# Shaping a nanobody against a glutaredoxin

A cysteine, the first of the pair typical of glutaredoxin active sites, lies among tyrosine-rich loops on this target, a glutaredoxin from Eubacteriales. The binder was a 125-residue nanobody, numbered sequentially rather than by an antibody scheme. Nothing was tested at the bench: all structures and binding effects are model predictions.

Target sequence: MEIILFEYPGCPYCRQAERIIKQLKEEHPEYQNIEITVIDEVEHPEIADQYQYYYTPCFFKDRTKLYEADPSWSEGEVKEKLNRMFQELAK

Starting nanobody: EVQLVESGGGLVQPGGSLRLSCAASGFTIDIYVMAWFRQAPGKEREGVSGIDSRDGNTYYADSVKGRFTISSDNAKNTVYLQMNSLRPEDTAVYYCARPKRYVFDLLNPEYMSYWGKGTLVTVSS

A model of the two together, with the target as the first chain:
Amino acid sequence: MEIILFEYPGCPYCRQAERIIKQLKEEHPEYQNIEITVIDEVEHPEIADQYQYYYTPCFFKDRTKLYEADPSWSEGEVKEKLNRMFQELAK
Amino acid sequence: EVQLVESGGGLVQPGGSLRLSCAASGFTIDIYVMAWFRQAPGKEREGVSGIDSRDGNTYYADSVKGRFTISSDNAKNTVYLQMNSLRPEDTAVYYCARPKRYVFDLLNPEYMSYWGKGTLVTVSS
Repeated sequence: MEIILFEYPGCPYCRQAERIIKQLKEEHPEYQNIEITVIDEVEHPEIADQYQYYYTPCFFKDRTKLYEADPSWSEGEVKEKLNRMFQELAK
Repeated sequence: EVQLVESGGGLVQPGGSLRLSCAASGFTIDIYVMAWFRQAPGKEREGVSGIDSRDGNTYYADSVKGRFTISSDNAKNTVYLQMNSLRPEDTAVYYCARPKRYVFDLLNPEYMSYWGKGTLVTVSS
């Protein structure tokens, strides 16, 4: 099962998610083995164009969207939603 | 298919005004970011102004701030650039553009995926 993260370096929500994912993996040893392939959508638009999404960061498992950023979310909401995603992936 | 068609360019004297239009088709502008760029002869394409249609926030290059106003009309699926107090250095081909996905830096041409063909603005006596 391949987990893909679409992002780009200048995206503030992507940097926020990186920080939160580090926290979640430190807090939850069962998340450590979840491997995520990071695709820079600006450098690789030909890959990103195969998926339907608008905001970054956006996570897919195969072709199913797991998480798409929303500018209205607080950092606490982001952490909660990312934790829920990781809980499902850790099963 | 996504298409962007600019219009409204022309010859104008310094201090004059022009209004550029960008008619969009193949998508509705109301949830996308849209931006204007310009390219003068022998220069690189540069960001002029952008609008986030979702929340109405607008962005401007320092060189045009206070003189140019970007706006949108969702009913007409059109973005406008009102250019006032024009200067000879504003002479360029003006392009309307849209990224495929949301970007925080609307004035970076590297992030744009769809471009119009441009409309020429000449500011000269």

Each mutant was built on, and compared with, the parent sequence, meaning the best design up to that point. Mutations were always in the nanobody.

## Mutant 1: Arg100, Phe102 and His104

CDR3 received arginine in place of Lys100, phenylalanine in place of Tyr102 and histidine in place of Phe104. The starting design had no reliable docking, so its contacts were unknown.

The modelled interface improved, and this became the parent sequence. Arg100 lay against target Pro45 and formed a salt bridge with Asp49. Phe102 packed against target Tyr54 and Tyr55, with a backbone hydrogen bond to the former. His104 hydrogen-bonded to target Tyr8 and Gly10 and touched Pro12. No single mutation could be credited.

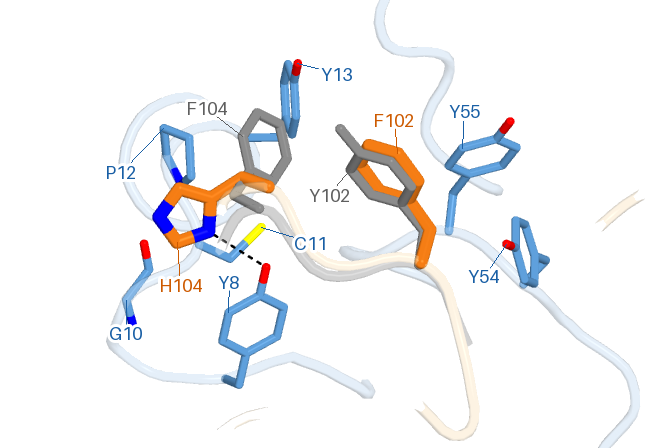
Histidine in place of Phe104 and phenylalanine in place of Tyr102 near target Tyr8, Tyr54 and Tyr55, with old side chains gray, new ones orange and target residues blue. These views use one predicted model apiece and draw its polar contacts as dashes; the text counts only contacts that most of the models share.

## Mutant 2: Tyr102, Arg103 and Asp104

This mutant had tyrosine in place of Phe102, arginine in place of Val103, which grazed target Tyr8, and aspartate in place of the hydrogen-bonding His104.

It was expected to be a weaker binder and was dropped. Tyr102 kept the old contacts and Arg103 paired with target Glu41, but Asp104 only brushed target Tyr8 and Gly10, and three other packing contacts vanished. The new salt bridge apparently could not repay those losses.

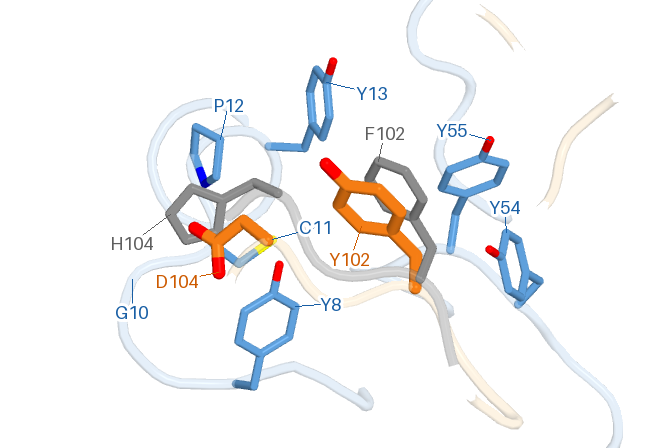
Tyrosine in place of Phe102 and aspartate in place of His104, with target Tyr8, Gly10, Tyr54 and Tyr55.

## Mutant 3: Ser52 and Met102

Serine went in place of Asp52, a CDR2 residue without a steady partner, and methionine in place of Phe102, which rested on two target tyrosines.

The modelled interface deteriorated sharply, leaving no dependable pose, and the parent sequence stayed. Losing the ring was a plausible cause, though serine may have contributed.

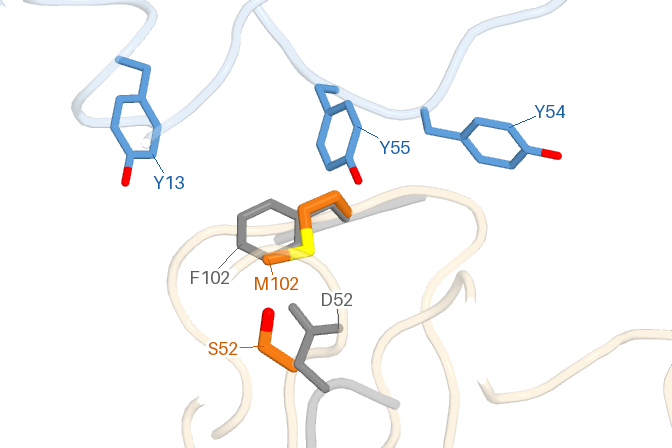
Methionine in place of Phe102 and serine in place of Asp52, near target Tyr54 and Tyr55.

## Mutant 4: Arg32, Met101 and Asn111

Here arginine stood in place of Tyr32, methionine in place of Arg101 and asparagine in place of Tyr111. Tyr32 in CDR1 had packed against target Tyr54, and Tyr111 in CDR3 against target Tyr8. Arg101 had bridged target Glu41 and Asp49 and touched Ala48, Tyr53 and Tyr54.

A much weaker binder was expected, and it was discarded. No convincing docking remained, perhaps because two salt bridges and two rings went at once.

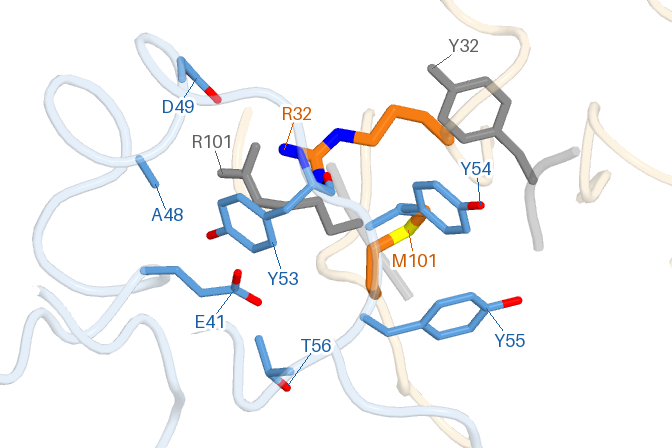
Methionine in place of Arg101 and arginine in place of Tyr32, with target Glu41, Asp49 and Tyr54.

## Mutant 5: Leu102

The only mutation was leucine in place of Phe102, the partner of target Tyr54 and Tyr55.

The modelled interface deteriorated severely and could not be placed reliably, so phenylalanine stayed. Hydrophobicity alone seemed insufficient: a flat ring probably suits these tyrosines better than a branched chain.

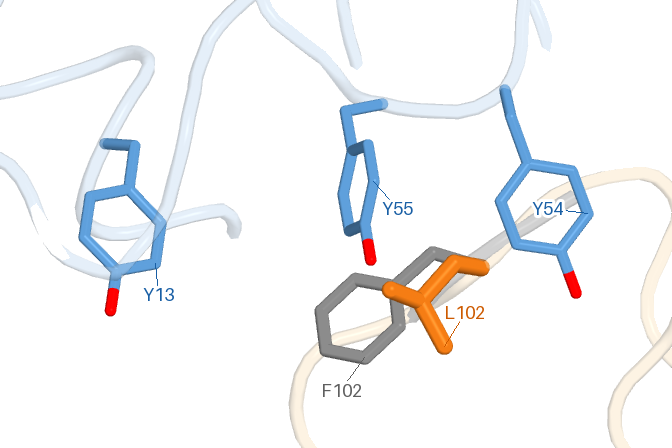
Leucine in place of Phe102, beside target Tyr54 and Tyr55.

## Mutant 6: Trp104

Tryptophan was tried in place of His104, which contacted target Tyr8, Gly10 and Pro12.

This mutant was expected to be a stronger binder and became the parent sequence. Trp104 kept a backbone hydrogen bond to target Tyr8, added hydrogen bonds to Thr56, and packed against Tyr8, Cys11, Pro12, Tyr13, Tyr55 and Pro71. The larger indole probably filled this hollow better while still offering a hydrogen-bond donor. Target Tyr54 also changed partners, gaining nanobody Asp52 and Arg54 as its contacts with Tyr32, Val33 and Arg101 faded.

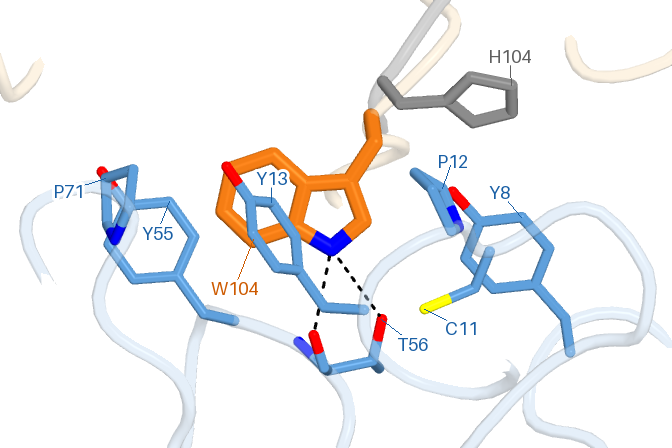
Tryptophan in place of His104, among target Tyr8, Cys11, Pro12, Tyr13, Tyr55, Thr56 and Pro71.

## Mutant 7: Ser32, Gly101 and Phe111

Serine was put in place of Tyr32, now barely reaching target Tyr54; glycine in place of Arg101, still paired with target Glu41 and Asp49; and phenylalanine in place of Tyr111, against target Tyr8.

The modelled interface deteriorated greatly, with no trustworthy pose, and the mutant was set aside. Removing the arginine was the likeliest cause, though it was not tested alone.

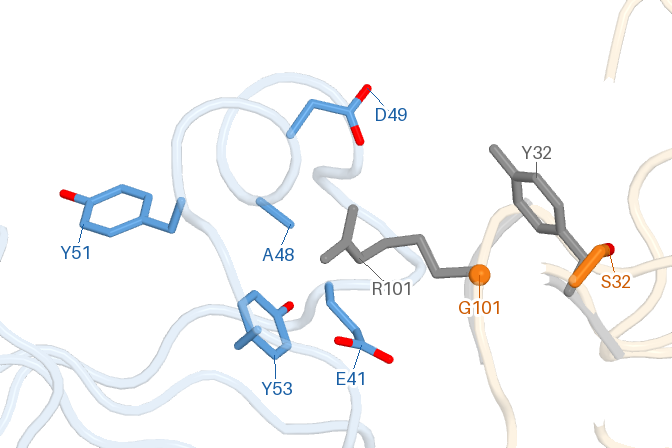
Glycine in place of Arg101 and serine in place of Tyr32, overlaid on the parent's pose with target Glu41, Ala48 and Asp49.

## Mutant 8: Leu33, Ile54 and Leu102

This combined leucine in place of Val33, isoleucine in place of Arg54 and leucine in place of Phe102. All three old residues touched target Tyr54, Val33 only faintly.

It was expected to be a far weaker binder and was rejected. Docking became uncertain, as it had with Leu102 alone, so that mutation may have sufficed.

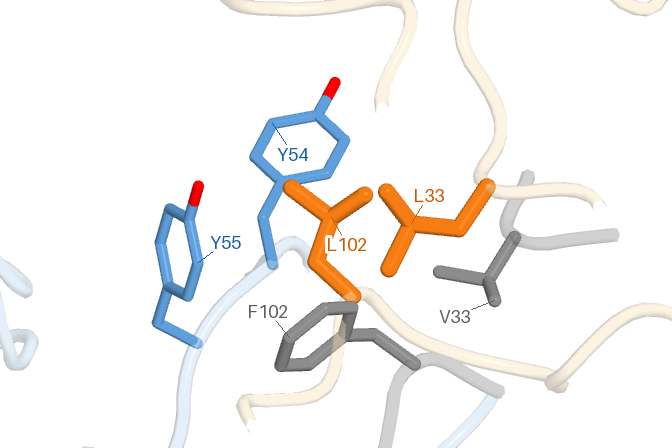
Leucine in place of both Phe102 and Val33, near target Tyr54 and Tyr55.

## Mutant 9: Tyr100

Tyrosine went in place of Arg100, which lay on target Pro45 and paired with Asp49.

The modelled interface deteriorated markedly, so arginine remained. No reliable pose emerged, plausibly because a neutral ring cannot replace a salt bridge.

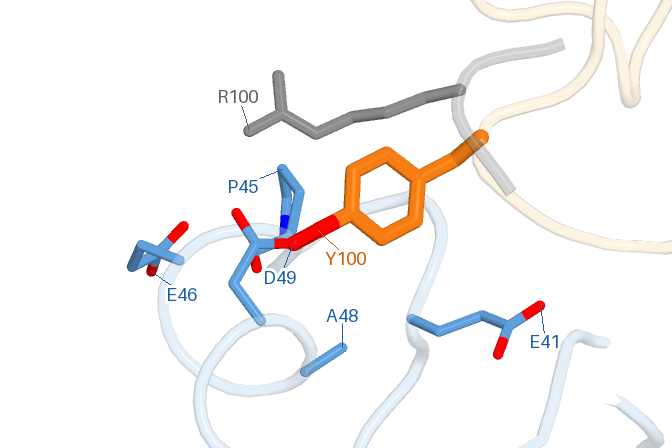
Tyrosine in place of Arg100, near target Pro45 and Asp49.

## Mutant 10: His102 and Ile103

The mutations were histidine in place of Phe102, against target Tyr54 and Tyr55, and isoleucine in place of Val103, against target Tyr8.

A stronger binder was expected, and both were carried forward. Each kept its predecessor's partners, while Arg101 lost its salt bridge with target Glu41. The contacts did not explain the gain, although histidine preserved a flat ring.

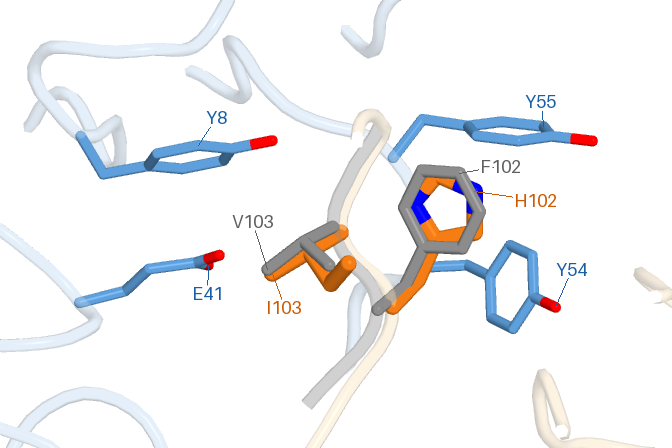
Histidine in place of Phe102 and isoleucine in place of Val103, with target Tyr8, Tyr54 and Tyr55.

## Mutant 11: Tyr100 in the new parent

Tyrosine was again tried in place of Arg100, still engaged with target Pro45 and Asp49.

The mutant was expected to be a much weaker binder and was discarded. Docking was again unreliable, reinforcing the case for a positive charge here.

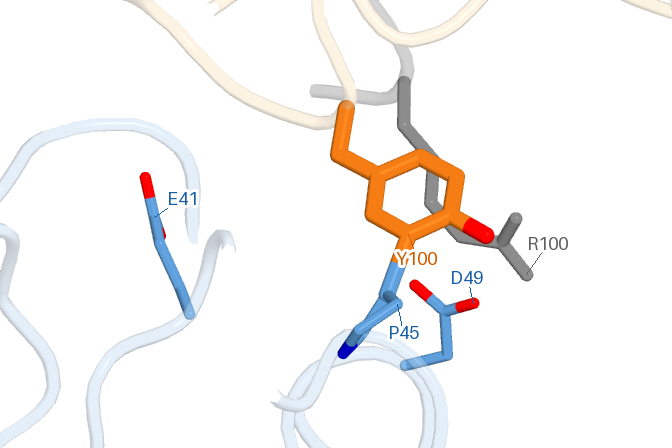
Tyrosine in place of Arg100, with target Glu41, Pro45 and Asp49.

## Mutant 12: Val32 and Leu57

Valine came in place of Tyr32, which skimmed target Tyr54, and leucine in place of Asn57, a CDR2 residue with no stable contact.

The modelled interface improved, giving a new parent sequence. Val32 remained marginal, but Leu57 packed against target Pro71. That nonpolar contact was the likelier benefit, although the two were not separated.

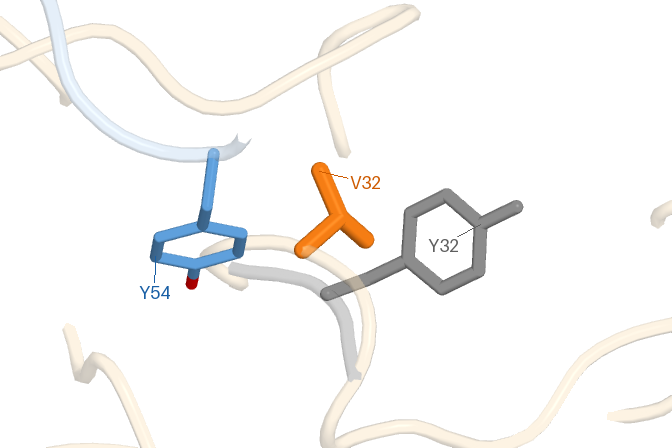
Valine in place of Tyr32, beside target Tyr54.

## Mutant 13: Glu52 and Glu55

Glutamate was placed at two CDR2 positions, in place of Asp52 and Asp55, which hydrogen-bonded to target Tyr54 and Tyr55 respectively.

The modelled interface deteriorated, and both aspartates stayed. Glu52 bonded to both tyrosines, but Glu55 scarcely reached target Tyr55, and Leu57 left target Pro71. The longer side chains may have displaced the loop.

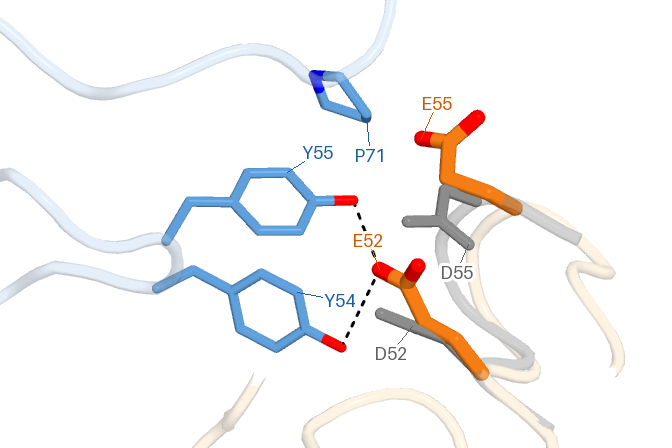
Glutamate in place of Asp52 and Asp55, with target Tyr54, Tyr55 and Pro71.

## Mutant 14: Asp101 and Gln104

This mutant carried aspartate in place of Arg101, the partner of target Asp49, and glutamine in place of Trp104, which filled the hollow beside target Cys11.

It was expected to be a far weaker binder, lacked a credible pose and was dropped. Either charge repulsion or lost packing could have been responsible.

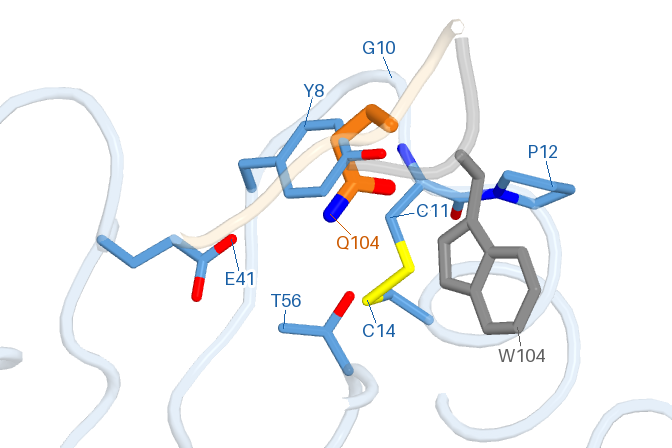
Glutamine in place of Trp104, overlaid on the parent's pose with target Tyr8, Cys11, Pro12 and Thr56.

## Mutant 15: Gln52 and Met103

Glutamine went in place of Asp52, bonded to target Tyr54, and methionine in place of Ile103, resting on target Tyr8.

The modelled interface deteriorated steeply, and neither was kept. Met103 still met target Tyr8, but Gln52 bonded to target Tyr55 instead, and Leu57 lost target Pro71. Again, a longer residue at 52 may have shifted CDR2.

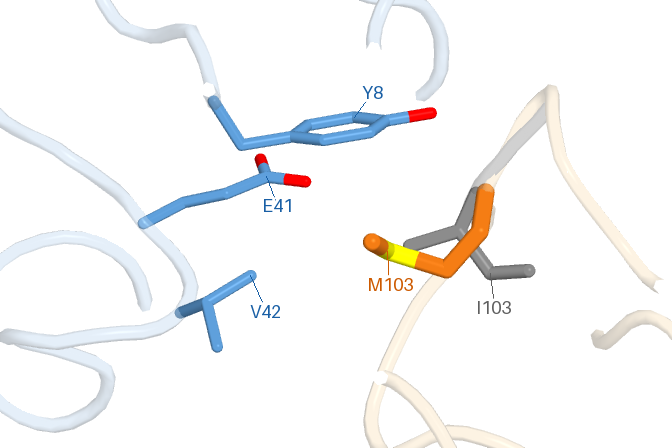
Methionine in place of Ile103, near target Tyr8, Glu41 and Val42.

## Mutant 16: Pro33

Proline was introduced in place of Val33, a CDR1 residue that only brushed target Tyr54.

The mutant was expected to be a stronger binder and was kept. Its contact was equally faint and offered no explanation, though proline may have stiffened the loop.

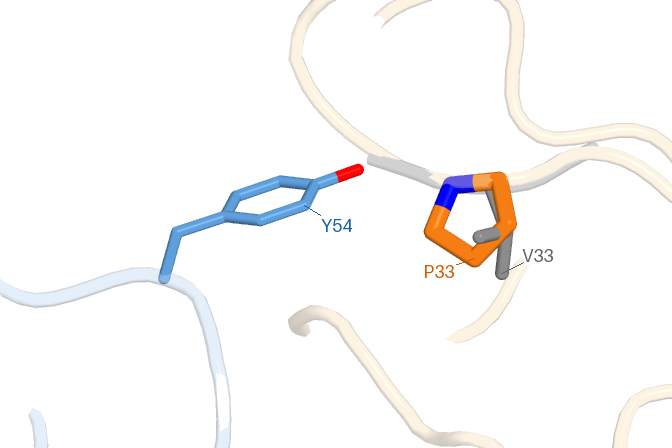
Proline in place of Val33, beside target Tyr54.

## What this target wants

Mutant 16 was the best design overall, with a confidently modelled interface, and was expected to be a far stronger binder than the start.

Final nanobody: EVQLVESGGGLVQPGGSLRLSCAASGFTIDIVPMAWFRQAPGKEREGVSGIDSRDGLTYYADSVKGRFTISSDNAKNTVYLQMNSLRPEDTAVYYCARPRRHIWDLLNPEYMSYWGKGTLVTVSS

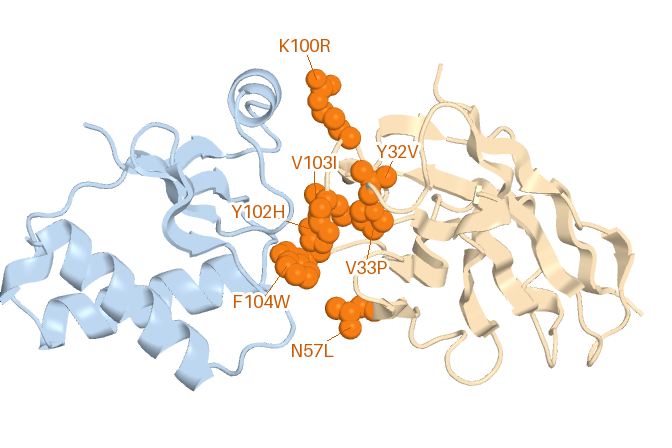
The final complex, with the target pale blue, the nanobody pale orange and side chains that differ from the start as orange spheres.

The predictions favored an interface carried by CDR3: tryptophan at 104 for the hollow around target Cys11, arginines at 100 and 101 for target Asp49, and a flat ring at 102 for target Tyr54 and Tyr55. Ile103 and Tyr111 covered target Tyr8. In CDR2, they favored short aspartates at 52 and 55 to bond with the target tyrosines, and leucine at 57 against target Pro71. Position 33 took proline well.

They argued against tyrosine at 100 and leucine at 102. With less certainty, since these came in combinations, they also disfavored removing the positive charge at 101, small polar residues at 104 and longer side chains at 52.